# Substitutions in an antibody Fv designed against HspQ

The target is the bacterial heat shock protein HspQ.

Target sequence: MIFHLGQIVEHVRFGYRGVVYHCDEEFSLTEEWYDEMAKSKPPKNKPWYGVLVHGSNSATYVAQRHLTLSRNKSRIEHPDVVYYFDEFDGFEYRPRQLN

Starting Fv, numbered sequentially along each chain: VH: QVQLQQSDAELVKPGASVKISCKASGYSFTSDAYHWAKQKPEQGLEWIGYIDPKGGVTKYNEKFKGKATLTADKSSSTAYMQLNSLTSEDSAVYFCKRLESDHWGQGTTLTVSS VL: DIQMTQSPASLSVSVGETVTITCRASENIGKFVAWYQQKQGKSPQLLVYAVSDLADGVPSRFSGSGSGTQYSLKINSLQSEDFGSYYCQHQEDNRWTFGGGTRLEIK

A model of the two together, with the target as the first chain:
Amino acid sequence: MIFHLGQIVEHVRFGYRGVVYHCDEEFSLTEEWYDEMAKSKPPKNKPWYGVLVHGSNSATYVAQRHLTLSRNKSRIEHPDVVYYFDEFDGFEYRPRQLN
Amino acid sequence: QVQLQQSDAELVKPGASVKISCKASGYSFTSDAYHWAKQKPEQGLEWIGYIDPKGGVTKYNEKFKGKATLTADKSSSTAYMQLNSLTSEDSAVYFCKRLESDHWGQGTTLTVSS
Amino acid sequence: DIQMTQSPASLSVSVGETVTITCRASENIGKFVAWYQQKQGKSPQLLVYAVSDLADGVPSRFSGSGSGTQYSLKINSLQSEDFGSYYCQHQEDNRWTFGGGTRLEIK
């Protein structure tokens, strides 16, 4: 896996940025989802990431090859950031620790 | 089938306002956000901004603040762009596009003429 | 903000020739470059993203290249269906900027 929780990433095809809130070593959704949503057919046997999309209320599920680190490290505007993260150090978020 | 259907061409007088619509079908409207862009004849597109209909969040190109207002109606699965105080410089084709996919509306031609 | 300067503004070329369209960014924009084709009266169609990645269904005669501030779209063995307008685009951080375009005419 190239990315970890709390990293600010950019989608290289659609040009949005966001924060990684979930990491899978391999594709973990249904075959139906893949056929409908992953039209470029990215490898299922490589990492996939959940991303909270900046400036929106949406989250995406993105193959590793479509992500890169964002050059803009400013905070992500998304209502669920506070649900997943408890600190921001100026370039990435710290995952929230549950008791 | 995923589709973005924009409203018909408009012919309006200077000083008026217009509201262009972009109706989504074939997917959940609130699962995405929507860019708007302006294209004058034989020129590149200018980014106006986008709207996320789920929370009503908008972002604008500074150039279009005060000119354009983006709204969305979840019940009709429709994004809207209102353009105010129209002048001939606003005559263009306007497109909507999904933020998280390659789907575009067909474009709406606006002609501002006295 | 970032400006994209595209050249040439127009080209008139024959079927079978190779063309190169260039785009200069006002600052280093890394991998955040796309190329679009637009037919008259239609919405733009993505050809290339992330500098050199072809969009689905785009023929291999199209290729993108570049880095830093200089980027190119190359069309090998031009076909009659390739006429139209071409635009480079910088898209990053939920925003985009298009170049001024290149009108490609087939003679």
């Amino acid at each position: 896996m190239i990315f970890h929780l709390g990293q600010i990433v950019e989608h290289v095809r659609f040009g949005y940025r966001g924060v990684v809130y979930h990491c899978d070593e391999e594709f973990s959704l249904t075959e139906e989802w893949y056929d409908e949503m992953a039209k470029s057919k990215p490898p299922k046997n490589k990492p996939w990431y959940g991303v909270l999309v900046h400036g929106s209320n949406s989250a995406t599920y993105v193959a590793q090859r479509h992500l890169t680190l964002s050059r803009n490290k400013s905070r992500i505007e998304h209502p669920d950031v506070v649900y997943y993260f408890d600190e921001f150090d100026g370039f990435e978020y710290r995952p929230r620790q549950l008791n | 089938q995923v589709q973005l259907q924009q409203s018909d061409a408009e012919l309006v007088k200077p000083g008026a306002s217009v509201k262009i619509s972009c109706k989504a079908s074939g997917y959940s409207f609130t699962s995405d956000a929507y860019h708007w862009a302006k294209q004058k004849p034989e020129q590149g597109l200018e980014w106006i901004g986008y709207i996320d209909p789920k929370g009503g969040v908008t972002k604008y190109n500074e150039k279009f603040k005060g000119k354009a207002t983006l709204t969305a109606d979840k019940s009709s699965s429709t994004a809207y762009m209102q353009l105010n105080s129209l002048t001939s410089e606003d005559s263009a084709v306007y497109f909507c596009k999904r933020l998280e996919s390659d789907h575009w509306g067909q474009g709406t031609t606006l002609t501002v003429s006295s | 903000d970032i400006q994209m300067t595209q050249s040439p503004a127009s080209l008139s070329v024959s079927v079978g020739e190779t063309v190169t369209i260039t785009c200069r960014a006002s600052e280093n924009i890394g991998k955040f470059v796309a190329w679009y084709q637009q037919k008259q009266g239609k919405s733009p169609q993505l050809l290339v993203y992330a500098v050199s990645d072809l969009a689905d269904g785009v023929p291999s005669r199209f290729s993108g290249s570049g880095s830093g501030t200089q980027y190119s779209l190359k069309i090998n063995s031009l076909q009659s269906e390739d006429f139209g307008s071409y635009y480079c685009q910088h898209q990053e951080d939920n925003r985009w900027t298009f170049g001024g375009g290149t009108r490609l005419e087939i003679k």

All structures and binding effects described here come from computational prediction, not from experiment.

## Step 1

VL tyrosine 49 to isoleucine, with VL aspartate 56 to leucine, is predicted to weaken binding greatly. In the starting template, framework Tyr49 lies against target Val12 and Arg13, and Asp56 in CDR-L2 meets target Ser40. The variant cannot be placed reliably, so its contacts are unknown. Both substitutions are discarded.

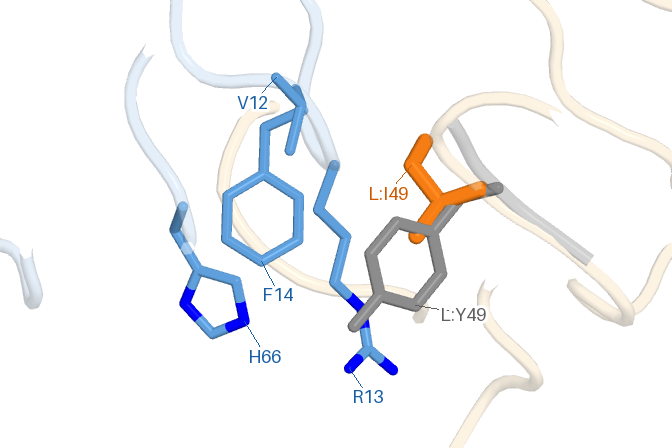
VL tyrosine 49 to isoleucine, overlaid on the template pose near target Val12, Arg13 and His66, with the old side chain gray, the new one orange and target residues blue. The close-ups each come from a single predicted structure, whose polar contacts are dashed; only those that persist from model to model count as bonds in the text.

## Step 2

VH serine 31 to phenylalanine, with VL tyrosine 49 to histidine, is inferior by the score. In CDR-H1, Phe31 covers target Val53, Ser58 and Thr60, where serine only grazed Ser58. VL His49 keeps target Arg13 but loses Val12. The VH Lys59 salt bridge to target Glu77 also disappears, and VH Glu100 shifts its hydrogen bond from target Ser58 to Tyr16. The losses may outweigh the added coverage, and the template stands.

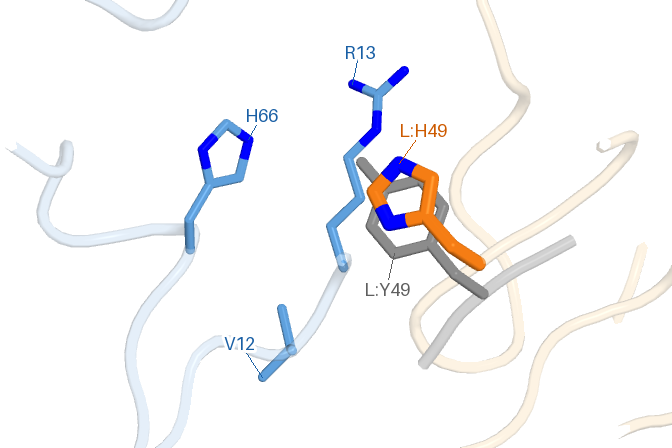
VL tyrosine 49 to histidine, with target Val12, Arg13 and His66.

## Step 3

VH leucine 99 to tyrosine, with VH aspartate 102 to asparagine, is predicted to destabilize the complex severely. In the template's CDR-H3, Leu99 rests on target Tyr16 and Asp102 forms a salt bridge with target Arg13. No dependable binding mode emerges for the variant. Added bulk or lost charge could be responsible, and neither substitution is kept.

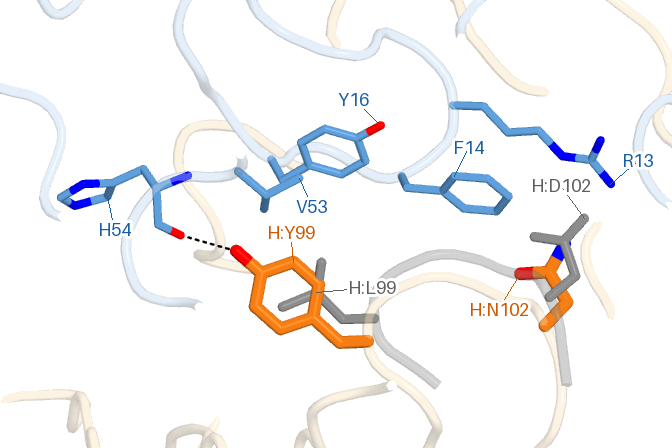
VH leucine 99 to tyrosine and aspartate 102 to asparagine, with target Arg13, Phe14 and Tyr16.

## Step 4

VL glutamate 92 to tyrosine is predicted to weaken binding. Glu92, in CDR-L3, forms a salt bridge with target Arg71 while sitting near the like-charged target Glu10. Tyrosine contacts Arg71 and Asn72 but cannot pair charges. Hydrogen bonds from VL Asn28 to target Arg71 and VL Asn94 to target Arg17 are also lost. The acid appears worth its possible repulsion, and it stays.

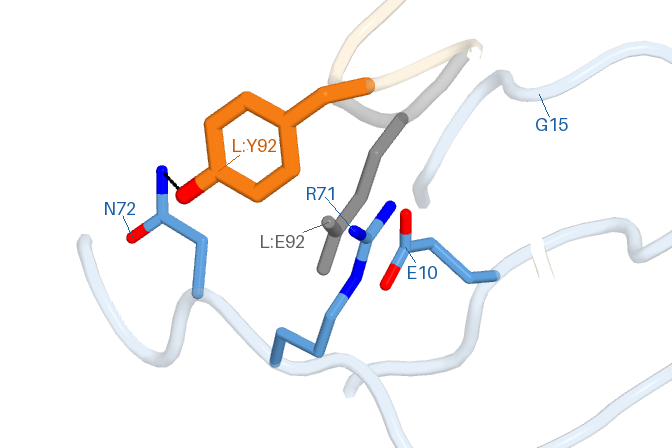
VL glutamate 92 to tyrosine, with target Glu10, Arg71 and Asn72.

## Step 5

VH aspartate 52 to asparagine, with VL glutamine 91 to leucine, leaves predicted binding about the same. In CDR-H2, Asn52 contacts target Gly55 and Ser56, giving up aspartate's hydrogen bond to the Asn57 backbone. In CDR-L3, Leu91 still meets target Phe14 and Gly15 but cannot bond to the Arg13 backbone. Both bonds seem dispensable, although compensating effects are possible. The template is unchanged.

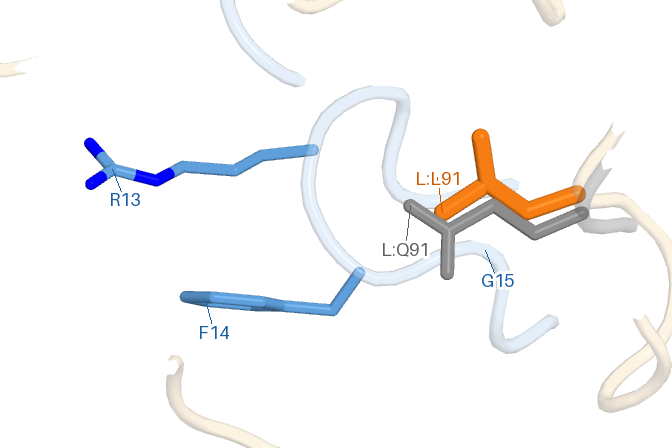
VL glutamine 91 to leucine, with target Arg13, Phe14 and Gly15.

## Step 6

VH aspartate 52 to serine, with VH glutamate 100 to tryptophan, scores as inferior to the template. Ser52 loses target Ser56 and Asn57 and only brushes Gly55. In CDR-H3, Trp100 keeps target Tyr16 and Thr60 and adds Val53, but forfeits the hydrogen bond to Ser58. Either the shortened side chain or the bulky indole could be the cost, and both are dropped.

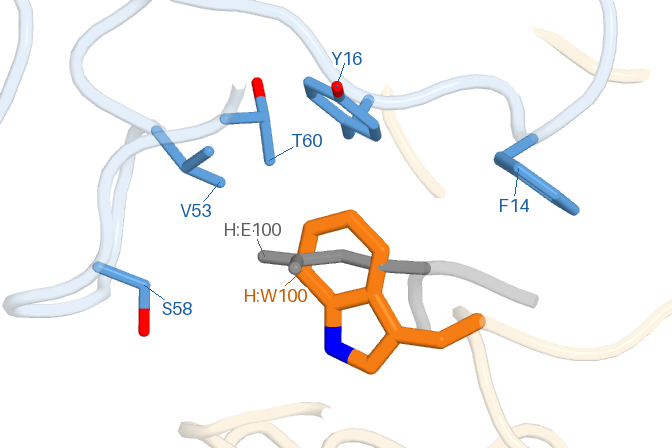
VH glutamate 100 to tryptophan, with target Tyr16, Val53, Ser58 and Thr60.

## Step 7

VH valine 57 to isoleucine is predicted to strengthen binding. This CDR-H2 residue extends its contact from target Gly55 to the neighboring Ser56, and elsewhere VL Tyr49 gains contact with target His66. The extra carbon plausibly fits the target loop more closely while preserving valine's branched shape. This variant becomes the template.

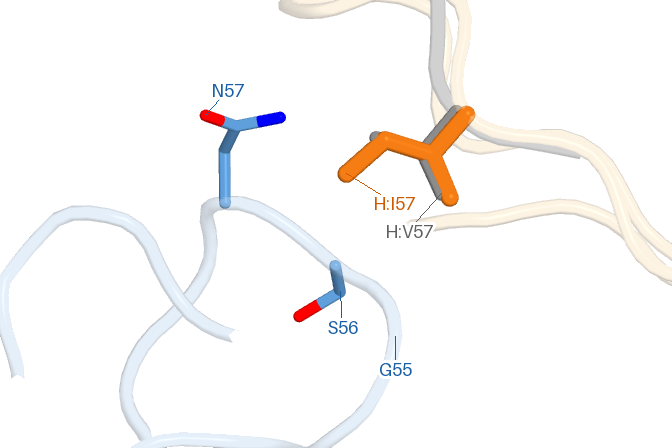
VH valine 57 to isoleucine, with target Gly55, Ser56 and Asn57.

## Step 8

VL lysine 31 to arginine, with VL glutamate 92 to asparagine, is far inferior by the score. In CDR-L1, Lys31 lies against target Thr68, whereas arginine makes only glancing contacts with Val12, Arg65 and Thr68. VL Asn92 replaces the salt bridge to target Arg71 with a hydrogen bond, and VL Asn28 again loses its bond to that arginine. The result agrees with step 4 in suggesting a need for charge at 92, though Arg31 may contribute. Neither is retained.

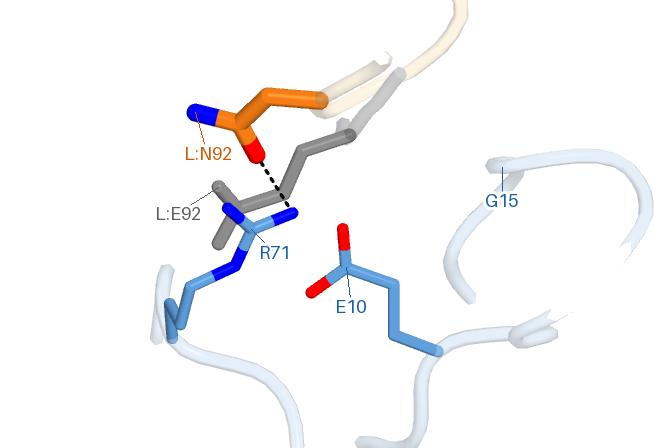
VL glutamate 92 to asparagine, with target Glu10, Gly15 and Arg71.

## Step 9

VH tyrosine 50 to isoleucine, with VL aspartate 93 to asparagine, is predicted to destabilize the complex greatly. In CDR-H2, Tyr50 hydrogen bonds to the target Gly55 backbone, while isoleucine makes no persistent contact. In CDR-L3, Asn93 still bonds to target Glu10 and Asn72, but the Arg17 salt bridge becomes a hydrogen bond and backbone pairing with Gly15 is lost. With polar contacts disturbed at both sites, either could matter. The template stands.

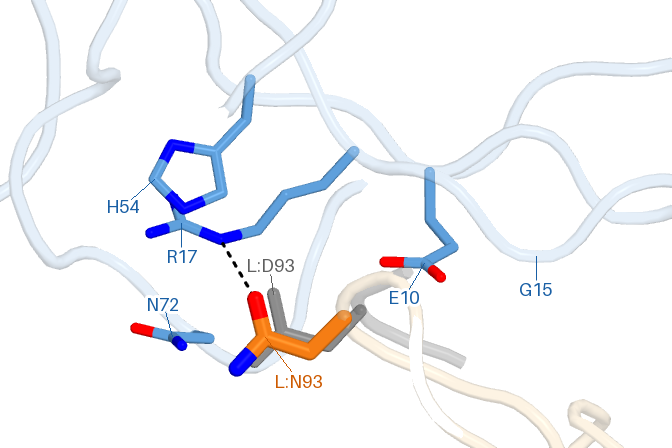
VL aspartate 93 to asparagine, with target Glu10, Gly15, Arg17 and Asn72.

## Step 10

VL tyrosine 49 to serine, with VL alanine 55 to arginine, sharply weakens predicted binding. Tyr49 in this template contacts target Val12 and Arg13 and hydrogen bonds to helical His66, while Ala55 in CDR-L2 grazes Arg13. The variant's position is too uncertain to assign contacts. Removing the ring and placing positive charge near Arg13 are both plausible liabilities, and the pair is discarded.

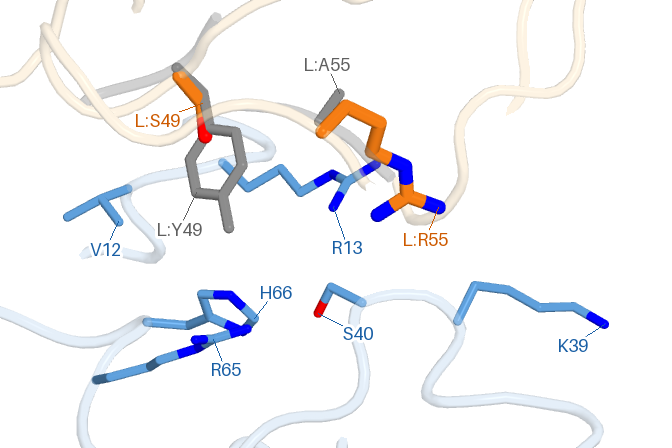
VL tyrosine 49 to serine and alanine 55 to arginine, overlaid on the template pose near target Val12, Arg13 and His66.

## Step 11

VH glutamate 100 to leucine, with VL glutamine 91 to glycine, is predicted to stabilize the complex. VH Leu100 contacts target Tyr16, Val53 and Thr60, a largely nonpolar strand surface that may suit it better than a carboxylate. Its bond to target Ser58 is gone, but the VH Ser31 backbone now supplies one. VL Gly91 gives up the Arg13 bond and Phe14 contact, only skimming target Glu10 and Gly15.

Tryptophan reached the same residues as leucine in step 6, so those contacts alone do not explain the gain. Size or the accompanying substitution may make the difference. Both substitutions enter the template.

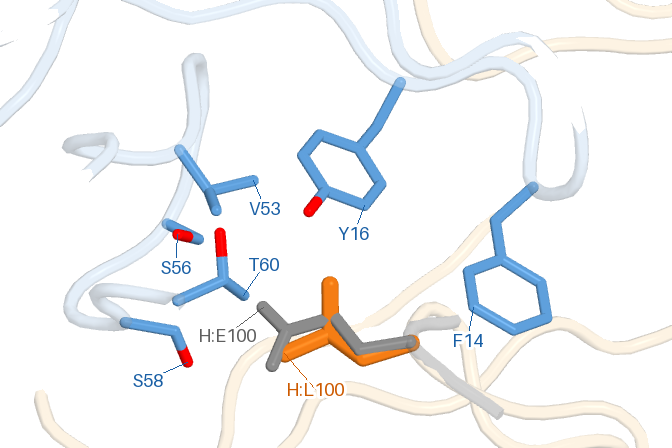
VH glutamate 100 to leucine, with target Tyr16, Val53, Ser58 and Thr60.

## Step 12

VH tyrosine 50 to isoleucine, this time alone, is predicted to weaken binding greatly. The hydrogen bond and ring contact with target Gly55 vanish, as does the VL Asn94 bond to the target Arg17 backbone. Isoleucine probably lacks both the reach and the hydroxyl needed here. This substitution could account for much of step 9, leaving the cost of VL Asn93 unresolved. Tyr50 stays.

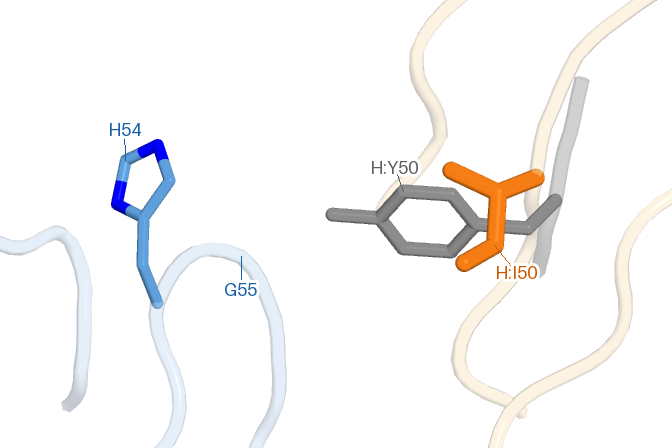
VH tyrosine 50 to isoleucine, with target His54 and Gly55.

## Step 13

VL phenylalanine 32 to leucine, with VL alanine 55 to glycine, is superior by the score. In CDR-L1, Leu32 keeps target Glu10, leaves Thr68 and Arg71, and gains Val12. VL Gly55 has no stable target contact. Target Arg71 gains a salt bridge with VL Glu27 and closer contact with VL Glu92, perhaps because the smaller leucine leaves it room. This may offset several lost contacts and the approach of VL Asp93 to the like-charged target Glu10. The substitutions cannot be credited separately, and both join the template.

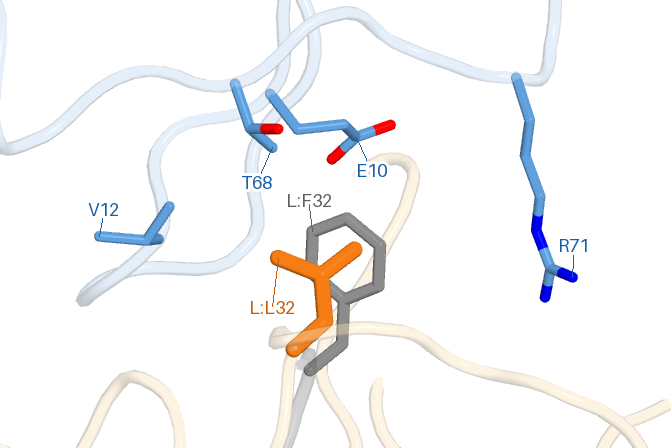
VL phenylalanine 32 to leucine, with target Glu10, Val12, Thr68 and Arg71.

## Step 14

VL tyrosine 49 to alanine, with VL arginine 95 to leucine, is predicted to destabilize the complex markedly. Ala49 still touches target Arg13 but loses the contact and hydrogen bond with His66. The template's salt bridge from VL Asp56 to Arg13 also breaks. Position 95 in CDR-L3 only grazes target Gly15 in either form, so the contacts point toward the missing tyrosine without proving it. Neither substitution is kept.

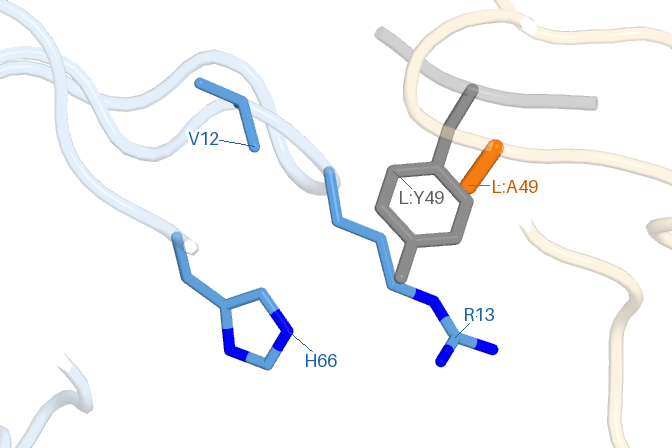
VL tyrosine 49 to alanine, with target Val12, Arg13 and His66.

## Step 15

VL tyrosine 49 to serine, with VL asparagine 94 to isoleucine, is far inferior by the score. Ser49 keeps target Arg13 but does not reach His66. In CDR-L3, Ile94 preserves backbone pairing with target Gly15 and contact with Tyr16, but has no amide side chain to bond with the Arg17 and His54 backbones. VH Leu99 also loses target Tyr16. Both sites may contribute, and the template stands.

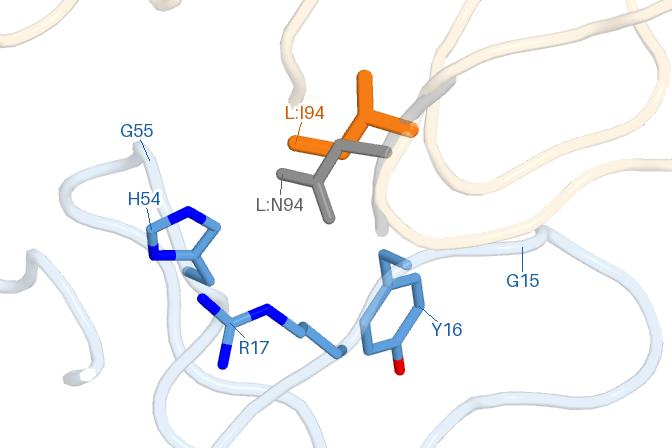
VL asparagine 94 to isoleucine, with target Gly15, Tyr16, Arg17 and His54.

## Step 16

VH aspartate 32 to serine, with VH serine 101 to histidine, is predicted to weaken binding severely, and both are discarded. In the template, Asp32 in CDR-H1 and Ser101 in CDR-H3 only brush target Ser58 and Phe14, respectively. The variant yields no trustworthy placement. Such light contacts do not explain the loss, which might involve loop shape or crowding.

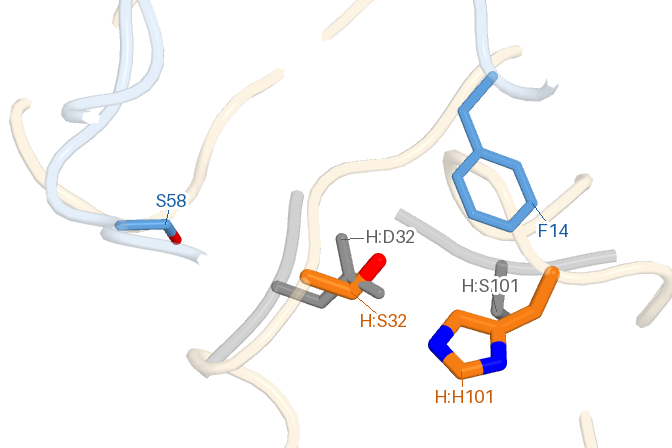
VH aspartate 32 to serine and serine 101 to histidine, overlaid on the template pose near target Phe14 and Ser58.

## The resulting design and the preferences of HspQ

The best design is the template from step 13, carrying VH Ile57 and Leu100 and VL Leu32, Gly55 and Gly91. It is far superior to the start by the score, and its interface is predicted with confidence.

Final Fv: VH: QVQLQQSDAELVKPGASVKISCKASGYSFTSDAYHWAKQKPEQGLEWIGYIDPKGGITKYNEKFKGKATLTADKSSSTAYMQLNSLTSEDSAVYFCKRLLSDHWGQGTTLTVSS VL: DIQMTQSPASLSVSVGETVTITCRASENIGKLVAWYQQKQGKSPQLLVYAVSDLGDGVPSRFSGSGSGTQYSLKINSLQSEDFGSYYCQHGEDNRWTFGGGTRLEIK

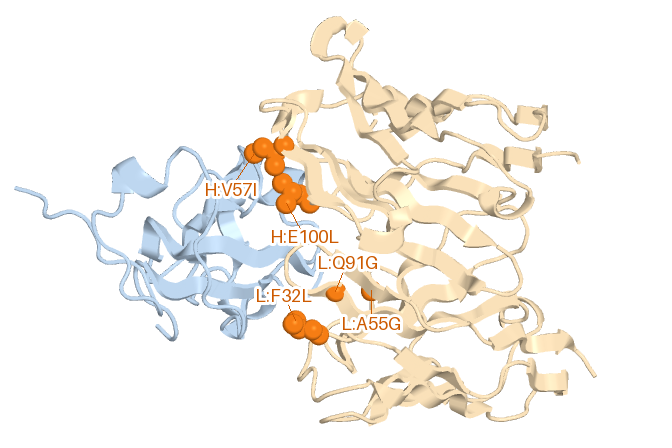
The final complex, with the target pale blue, the Fv pale orange and side chains that differ from the start as orange spheres.

The predictions favor acids facing the target's arginines: VL Glu27 and Glu92 at Arg71, VL Asp93 at Arg17, and VL Asp56 and VH Asp102 at Arg13. Only Glu92 is tested alone. They also favor polar groups that reach exposed target backbone, most clearly VH Tyr50 at Gly55 and, less certainly, VL Asn94 at Arg17 and His54. VL Tyr49 appears suited to bridging target Arg13 and His66, since every variant replacing it scores worse, although each carries a second substitution.

Elsewhere, the predictions favor medium-sized aliphatic side chains: VH Ile57 against target Gly55 and Ser56, VH Leu99 and Leu100 around target Tyr16, and VL Leu32 beside target Val12. Glycine is tolerated at VL 55 and 91. The models argue against removing either tyrosine, neutralizing the acids that pair with arginine, or assuming that lightly contacting positions are free to change. No variant that introduces an aromatic ring improves predicted binding, even when the ring adds contacts.